Interviewer: The target is bacterial dephospho-CoA kinase: MIVGVTGGMGSGKSIVSRLLGKLLEKEVLDADLLCRHLLEPNMPGWQGVKDKWGARFINFAGHIDRVALRKALFTDSEVRYNLEQLLHPLVRKEILRLVMKVKKQRLGMVVEVPLLFEVGWQDDFDLVVAVYSGQKSCLERIVKRDQVTLEEGKAAISVQMSLEEKALLADCVIDNSGPLAWTVFQVHHLARLFSM

The starting minibinder is: MSKLEELWKALEEAKLSPKKLKKILRAIKEKYPDSLRFFRGLASPKGKGSMTDELIDKLIKELKKPDMKVEEVLKIINQ

Predicted structure:
Amino acid sequence: MIVGVTGGMGSGKSIVSRLLGKLLEKEVLDADLLCRHLLEPNMPGWQGVKDKWGARFINFAGHIDRVALRKALFTDSEVRYNLEQLLHPLVRKEILRLVMKVKKQRLGMVVEVPLLFEVGWQDDFDLVVAVYSGQKSCLERIVKRDQVTLEEGKAAISVQMSLEEKALLADCVIDNSGPLAWTVFQVHHLARLFSM
Amino acid sequence: MSKLEELWKALEEAKLSPKKLKKILRAIKEKYPDSLRFFRGLASPKGKGSMTDELIDKLIKELKKPDMKVEEVLKIINQ
């Protein structure tokens, strides 16, 4: 079974995906970490950034200026669009490659994809779980985690599909708006349901 | 334990394939969208969004049958 885990920025989807992977005894693949790997020097993502923007996002040492790139993602819709068009196919190709490998071994995987529905990848997974948290809590987590301004965090949330839309599209929803114990309880029930 | 939790336990015990589980969860979500919030903690916006206890009991009975058929479960959901 290949399980996709998604949710709004700052919703706590990583806590859910890691716990679910532990309980199911399955590997957890983080699409954001795949993106970071693809942006290492001489990787396909890095090459695309170099070709499109050059020194704007490539420092003198030949590495991606990740602070500048992340800030541009929050503040510049043209950079965000072009970077997404570059990276999404590369990330999806690598996810599908790893999923096919796991399926040939008759194993399973948990795949965390923040924008799973926005990019239209829901059919790549057997089941999709959406993680919900209140917008205020999500915003606070984003500001702290990503070291961005409040306005930058609000802008990032605003480009995402609403929780109601994600809940309609997902197979299951985990409510992470309460105590951690409540989230853990829900994930334990899902893990039993998925352990078939 | 609420009736919804009893249903989730029955789904767990039925040991459904991923394909069968997906069909049932999607049917419930489409007809009774409030019932797929795994545990209630969010404000429910709509009155038709939840399964009745009678419907849940009927689903549990069908899921526990030795020769359980997903098609019969789907018929119950879609009534």

Every structure and binding outcome here comes from computation rather than experiment.

Is predicted binding preserved, improved or reduced following Leu21Arg in the binder?

Designer: Reduced. The change puts a charge in place of a hydrophobic side chain in helix 2. Neither version is placed reliably on the target, so contacts cannot explain the drop. The starting design remains the parent, the best so far, on which the next trial builds.

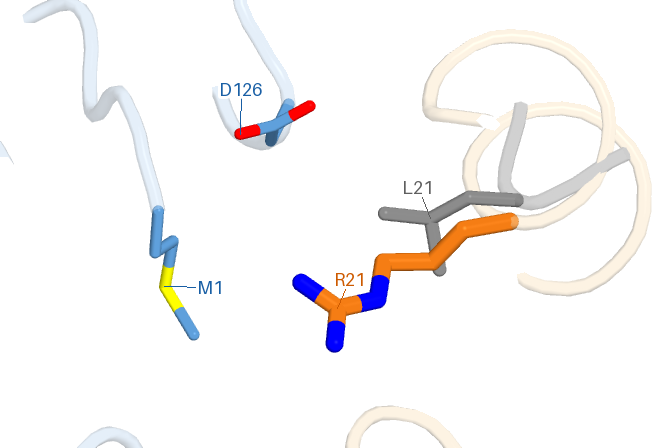
Leu21Arg near target Met1 and Asp126, with the old binder laid onto the new pose; close-ups show old side chains gray, new ones orange and target residues blue. Only one of the repeated predictions is pictured each time, with dashes for its possible hydrogen bonds; the text goes by what most predictions agree on, which may be fewer bonds.

Interviewer: What is the verdict on Glu12Tyr, Leu21Ile, Lys22Arg and Phe38Tyr together?

Designer: Detrimental, by prediction. Helix 1 trades an acid for an aromatic ring, while helices 2 and 3 take conservative changes. There is still no dependable pose to interpret, and the parent stays.

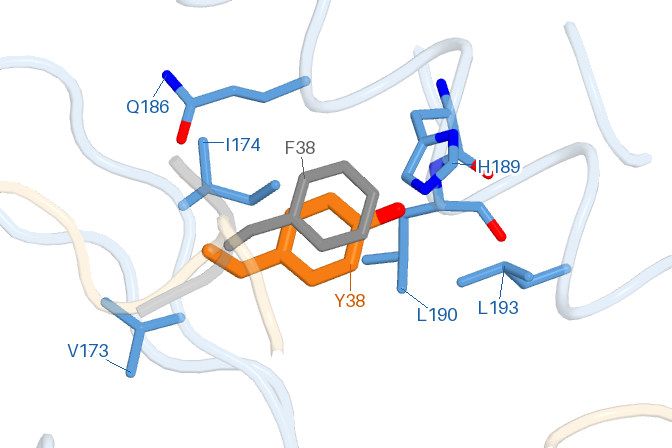
Phe38Tyr with target Val173, Ile174, Gln186, His189, Leu190 and Leu193.

Interviewer: Are Ser17Pro and Arg37Phe likely to strengthen binding?

Designer: Yes, the predicted gain is large, and this becomes the parent. Both are loop positions, and the binder now takes a defined pose. Phe37 rests against target Tyr132 and Val173, an aromatic and hydrophobic patch that plausibly suits a ring better than a charge. Pro17 makes no lasting contact but could stiffen its loop, so neither change gets sole credit.

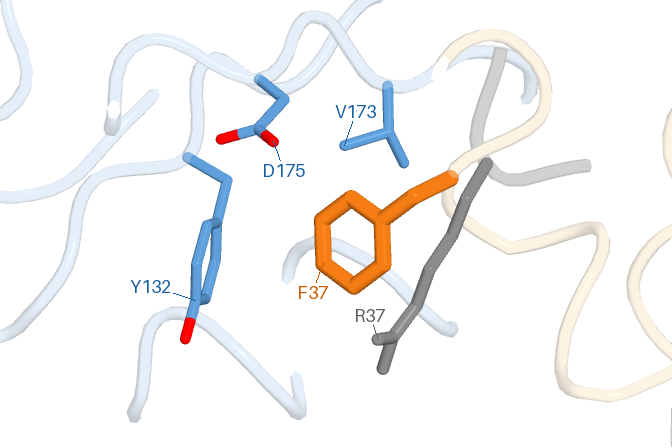
Arg37Phe with target Tyr132, Val173 and Asp175.

Interviewer: How does predicted binding fare after Glu5Leu, Pro18Ala, Ala43Met and Lys61Glu?

Designer: It improves, and all four carry forward. In helix 1, Leu5 grazes target Phe185 and His189, where glutamate has no regular partner. In helix 2, Ala18 keeps proline's contact with target Met1 and adds Leu127, while binder Lys22 gains a hydrogen bond to the target's Asp126 backbone. Positions 43 and 61, in helices 3 and 4, make no consistent contact before or after. The contributions cannot be separated.

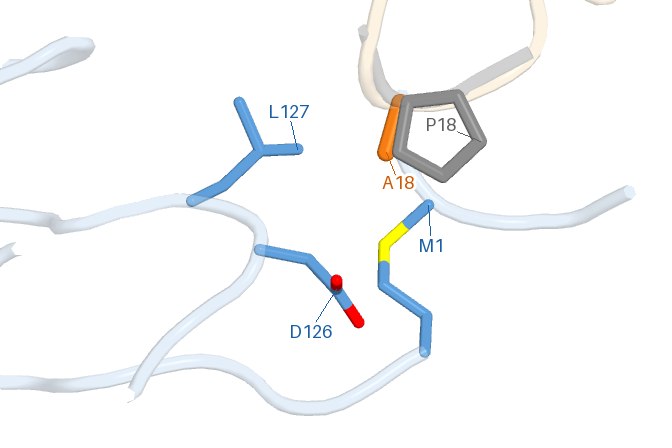
Pro18Ala with target Met1, Asp126 and Leu127.

Interviewer: Your verdict on Lys9Glu?

Designer: Beneficial in the model, so it joins the parent. Lysine at this helix 1 position lies against target His189, whereas glutamate only brushes it. That lighter contact does not explain the gain, though the charge reversal may suit the local electrostatics.

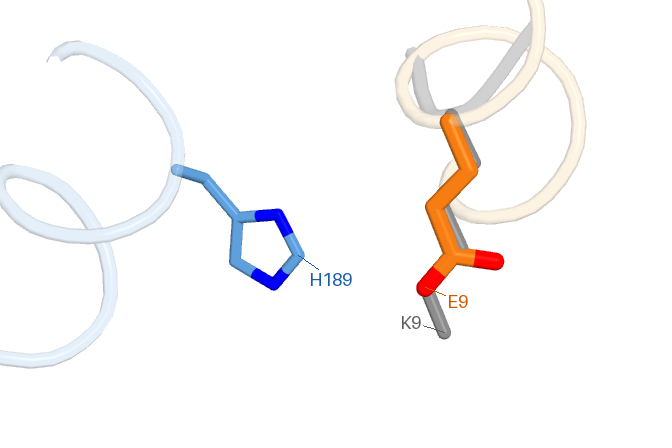
Lys9Glu with target His189.

Interviewer: Is Leu16Val likely to strengthen binding?

Designer: No, it is predicted to be about neutral, and the parent stays. Either side chain at this loop position just skims target Met196, so shortening it probably gives up little.

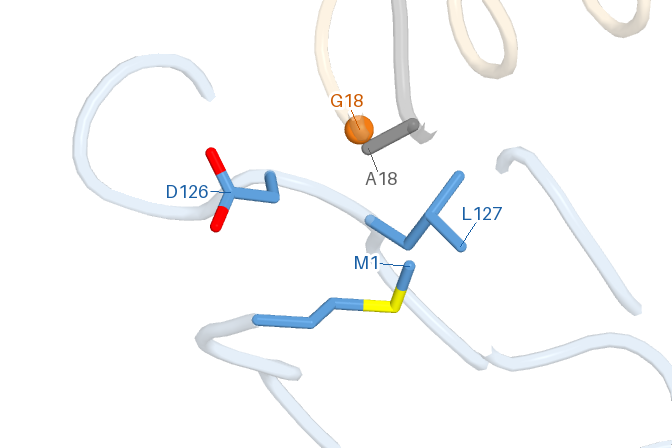
Ala18Gly with target Met1, Asp126 and Leu127.

Designer: The Leu16Val trial is preceded by another from the same parent, Leu11Glu with Ala18Gly, which is predicted to weaken binding greatly and is dropped. In the parent, helix 1's Leu11 grazes target Leu193, and Ala18 sits against target Met1 and Leu127. The variant has no reliable pose. A charge beside a hydrophobic residue could be responsible, as could glycine loosening helix 2.

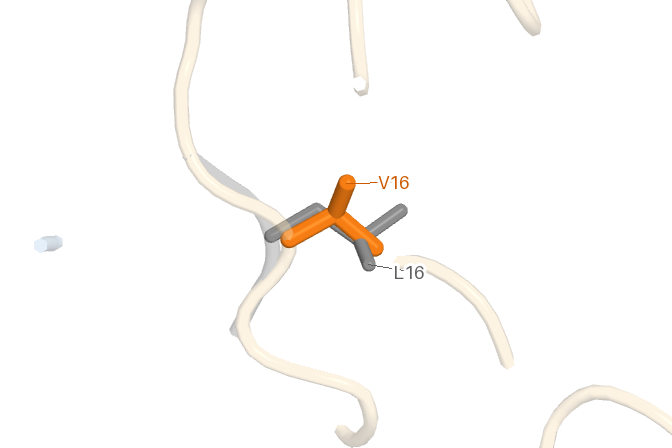
Leu16Val, with no target residue close enough to be drawn.

Interviewer: What is the verdict on Glu12Lys with Lys29Met?

Designer: Strongly detrimental, by prediction. The parent's Glu12 hydrogen-bonds to target His189, lies against Arg192 and Leu193, and forms a salt bridge with Arg192. Its Lys29, in helix 2, hydrogen-bonds to the target backbone at Leu168 and Ala170. The variant cannot be placed with confidence and is dropped. Lysine would be expected to repel the arginine, and methionine's side chain cannot donate those backbone bonds, so either could be responsible.

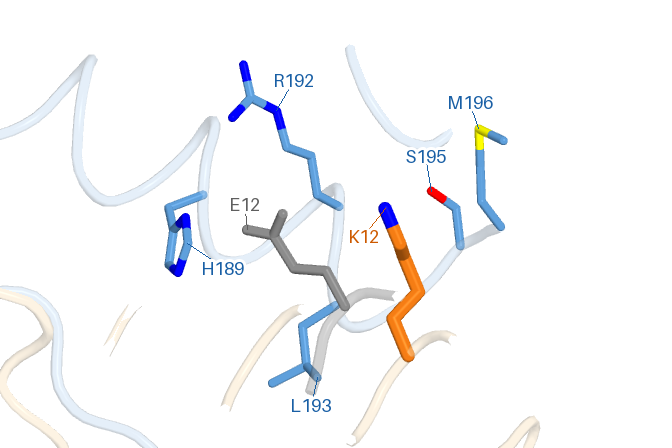
Glu12Lys with target His189, Arg192, Leu193, Ser195 and Met196.

Interviewer: Are Phe37Tyr and Arg40Ile likely to strengthen binding?

Designer: No, they are predicted to weaken it sharply, so the parent stays. Phe37 nestles against target Tyr132, Ala167 and Val173, while Tyr37 holds no lasting contact. In helix 3, Arg40 lies along target Tyr132 and forms a salt bridge with Asp175; Ile40 meets only Val173. Binder Leu36 and Phe39 also lose packing, although Glu12 gains some. The added hydroxyl may fit the patch poorly, the lost charge pair may matter, or both.

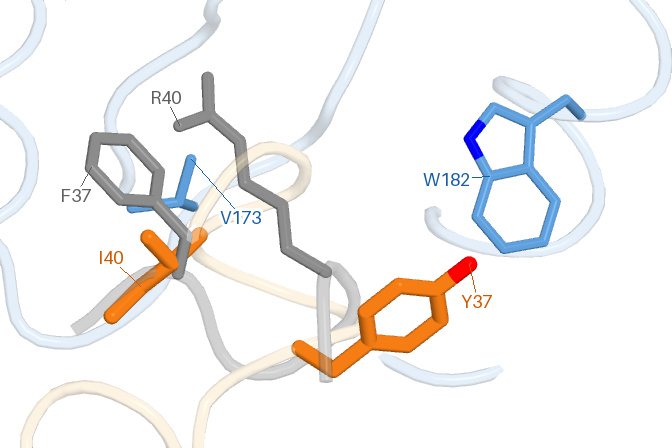
Arg40Ile and Phe37Tyr near target Val173 and Trp182, with the old binder laid onto the new pose.

Interviewer: Is modelled binding preserved, improved or reduced following Leu11Val?

Designer: Reduced, so leucine stays. Valine actually sits more firmly against target Leu193. Elsewhere, however, binder Trp8 loses its hydrogen bond to the target's His189 backbone, and binder Ala18 and Leu36 lose target Leu127 and Leu168, respectively. Valine branches close to the backbone and suits helices less well, so it may disturb how helix 1 sits.

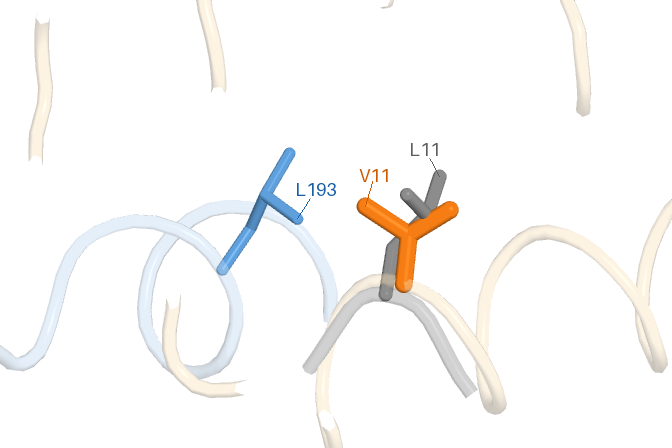
Leu11Val with target Leu193.

Interviewer: Your verdict on Leu21Ile with Leu36Tyr?

Designer: Detrimental in the prediction, and neither is kept. Ile21 contacts target Leu193 and Phe194 as leucine does. In the loop, Tyr36 trades packing against target Ala167 and Leu168 for hydrogen bonds to the backbone of Ala170, Asp171 and Cys172. Binder Ala18 moves from target Met1 and Leu127 to Phe194, and binder Arg40 loses its salt bridge. The new bonds apparently do not repay those losses.

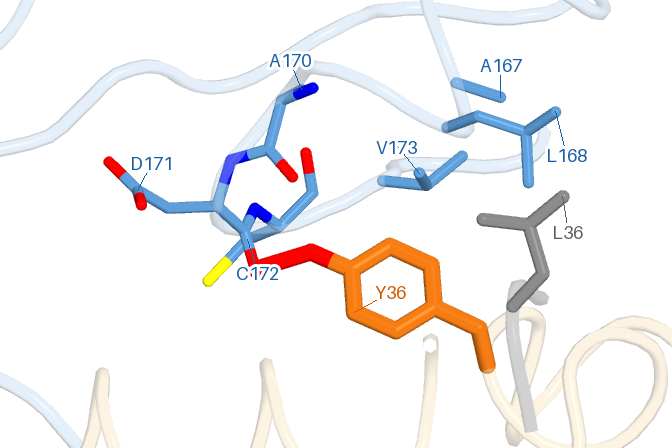
Leu36Tyr with target Ala167, Leu168, Ala170, Asp171, Cys172 and Val173.

Interviewer: Are Leu11Asn, Lys22Arg, Leu25Phe and Phe39Tyr likely to strengthen binding?

Designer: No, the predicted loss is large, and the parent stands. Its Leu11 brushes target Leu193, and its Lys22 contacts target Leu127 and pairs with Asp171. Helix 2's Leu25 skims target Asp171, Cys172 and Leu193, while helix 3's Phe39 lies against target Trp182, Phe185, Gln186 and His189. The variant has no dependable pose. Added bulk or polarity could be at fault, but no change is isolated.

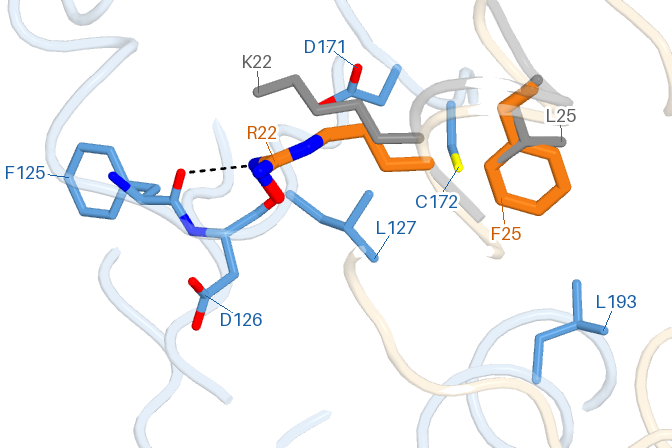
Lys22Arg and Leu25Phe with target Phe125, Asp126, Leu127, Asp171, Cys172 and Leu193.

Interviewer: What happens to predicted binding following Glu12Asp and Ala18Pro?

Designer: It is greatly reduced, and both are dropped. No trustworthy pose remains. Aspartate keeps the charge but may be too short to reach target His189 and Arg192 as glutamate does. Proline might forfeit alanine's contact with target Leu127. An earlier parent has a defined pose with Pro18, which casts suspicion on Asp12 without proving it responsible.

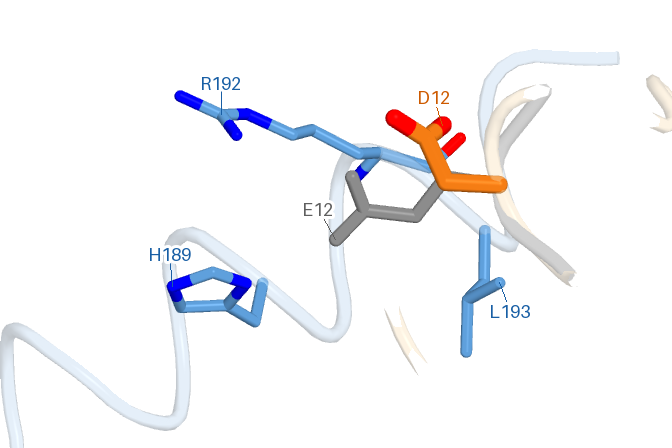
Glu12Asp with target His189, Arg192 and Leu193.

Interviewer: What is the verdict on Leu11Met with Leu36Val?

Designer: Beneficial, by prediction, and this becomes the parent. Met11 grazes target Leu193 just as leucine does, and Val36 retains the packing against target Ala167 and Leu168. Binder Phe39 even loses its contact with target Phe185, so the contacts do not account for the gain.

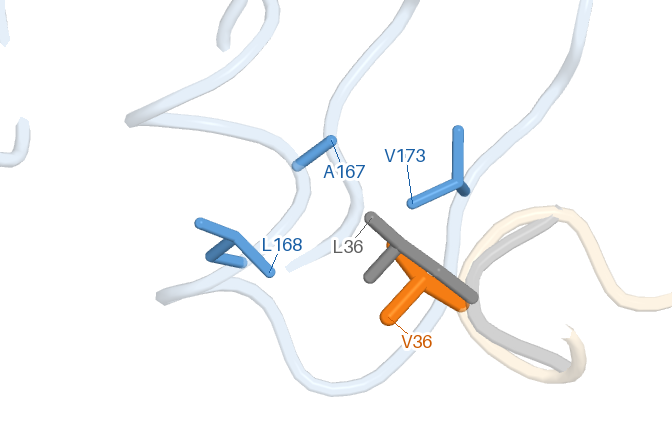
Leu36Val with target Ala167, Leu168 and Val173.

Interviewer: Are Leu16Phe and Arg40Tyr likely to strengthen binding?

Designer: No, they are expected to weaken it greatly, and the parent stays. Position 16 still only skims target Met196. Tyr40 touches target Asp175 but gives up arginine's salt bridge and its contact with Tyr132, while binder Glu12 gains packing against target His189. Losing the charge pair is a plausible cause, though Phe16 cannot be cleared.

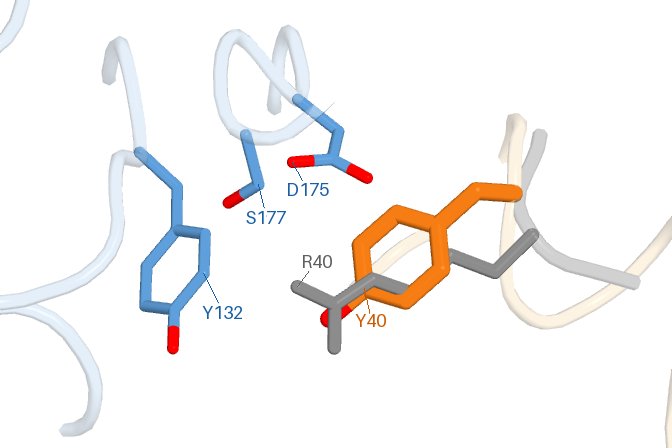
Arg40Tyr with target Tyr132, Asp175 and Ser177.

Interviewer: Is predicted binding preserved, improved or reduced following Ala18Glu and Val36Ala?

Designer: Reduced, so neither carries forward. Glu18 keeps target Met1 but trades Leu127 for Asp126, bringing like charges together. Ala36 no longer holds target Ala167 and Leu168. Binder Phe37 also loses target Tyr132, and binder Arg40 its salt bridge. Both repulsion and an undersized side chain may contribute.

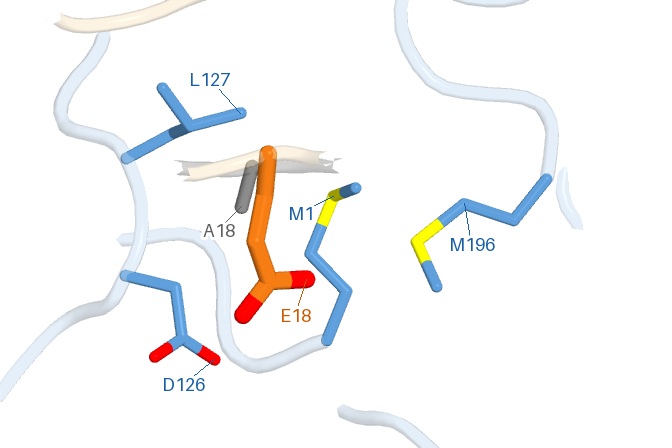
Ala18Glu with target Met1, Asp126, Leu127 and Met196.

Interviewer: Your verdict on Trp8Gln, Glu9Leu, Phe39Asn and Arg40Gln?

Designer: Detrimental in the model, and the parent stays. Helix 1's Trp8 lies against target His189, Leu190 and Leu193 and makes a backbone hydrogen bond; Gln8 merely brushes His189 and Leu193. Leu9 touches target His189 more lightly than glutamate does here. Asn39 gives up target Trp182, Gln186 and His189 and just grazes Val173, while Gln40 loses target Tyr132 and Asp175. The pose shifts, plausibly because aromatic packing and a salt bridge disappear together.

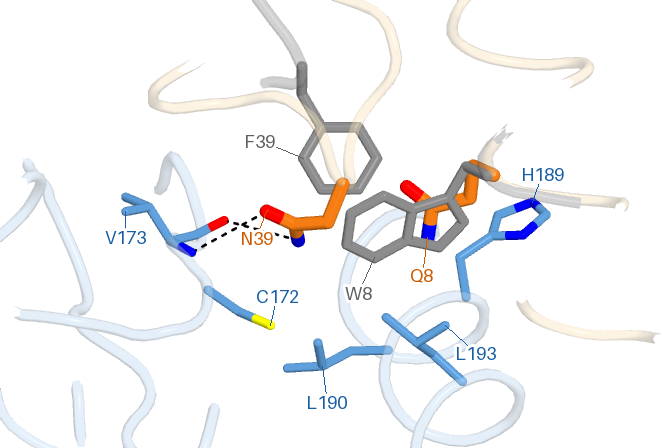
Phe39Asn and Trp8Gln near target Cys172, Val173, His189, Leu190 and Leu193, with the old binder laid onto the new pose.

Interviewer: Which design is best overall?

Designer: The parent carrying Glu5Leu, Lys9Glu, Leu11Met, Ser17Pro, Pro18Ala, Leu36Val, Arg37Phe, Ala43Met and Lys61Glu. It is predicted to bind far better than the start, with a confidently modelled interface.

Its sequence is: MSKLLELWEAMEEAKLPAKKLKKILRAIKEKYPDSVFFFRGLMSPKGKGSMTDELIDKLIEELKKPDMKVEEVLKIINQ

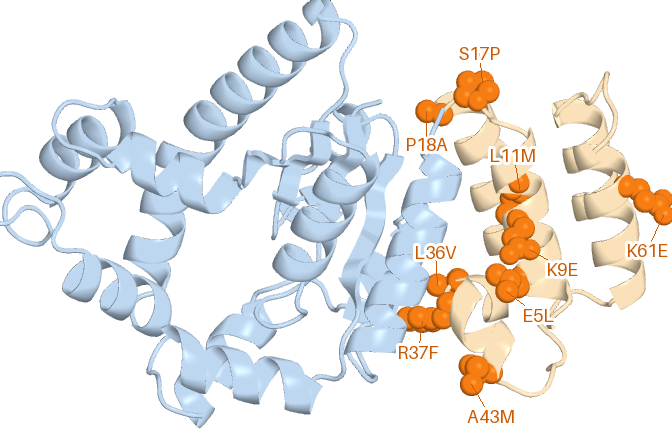
The whole final complex, with the target pale blue, the binder pale orange and side chains that differ from the start as orange spheres.

Interviewer: What does this target want from a binder?

Designer: The predictions favor broad hydrophobic packing supported by matched charges, though most evidence comes from grouped changes. Binder Leu5, Trp8, Leu21, Phe39, Leu42 and Met43 cover the target's helical surface from Trp182 to Phe194, with aromatic rings favored at 8 and 39. Binder position 37 suits phenylalanine against target Tyr132, Ala167 and Val173. Position 36 suits a medium aliphatic side chain against target Ala167 and Leu168, and position 18 suits alanine beside target Met1 and Leu127.

Among polar residues, the predictions favor binder glutamates at 9 and 12 near target His189, and binder Arg40 paired with target Asp175. Binder Lys22 and Arg26 pair with target Asp171, and binder Lys29 bonds to the target's backbone.

They argue against an acid at binder position 18, valine at 11, tyrosine at 36 or 37, and replacing Glu12 or Arg40. They also disfavor gaining a local contact at the expense of the packing and polar bonds elsewhere.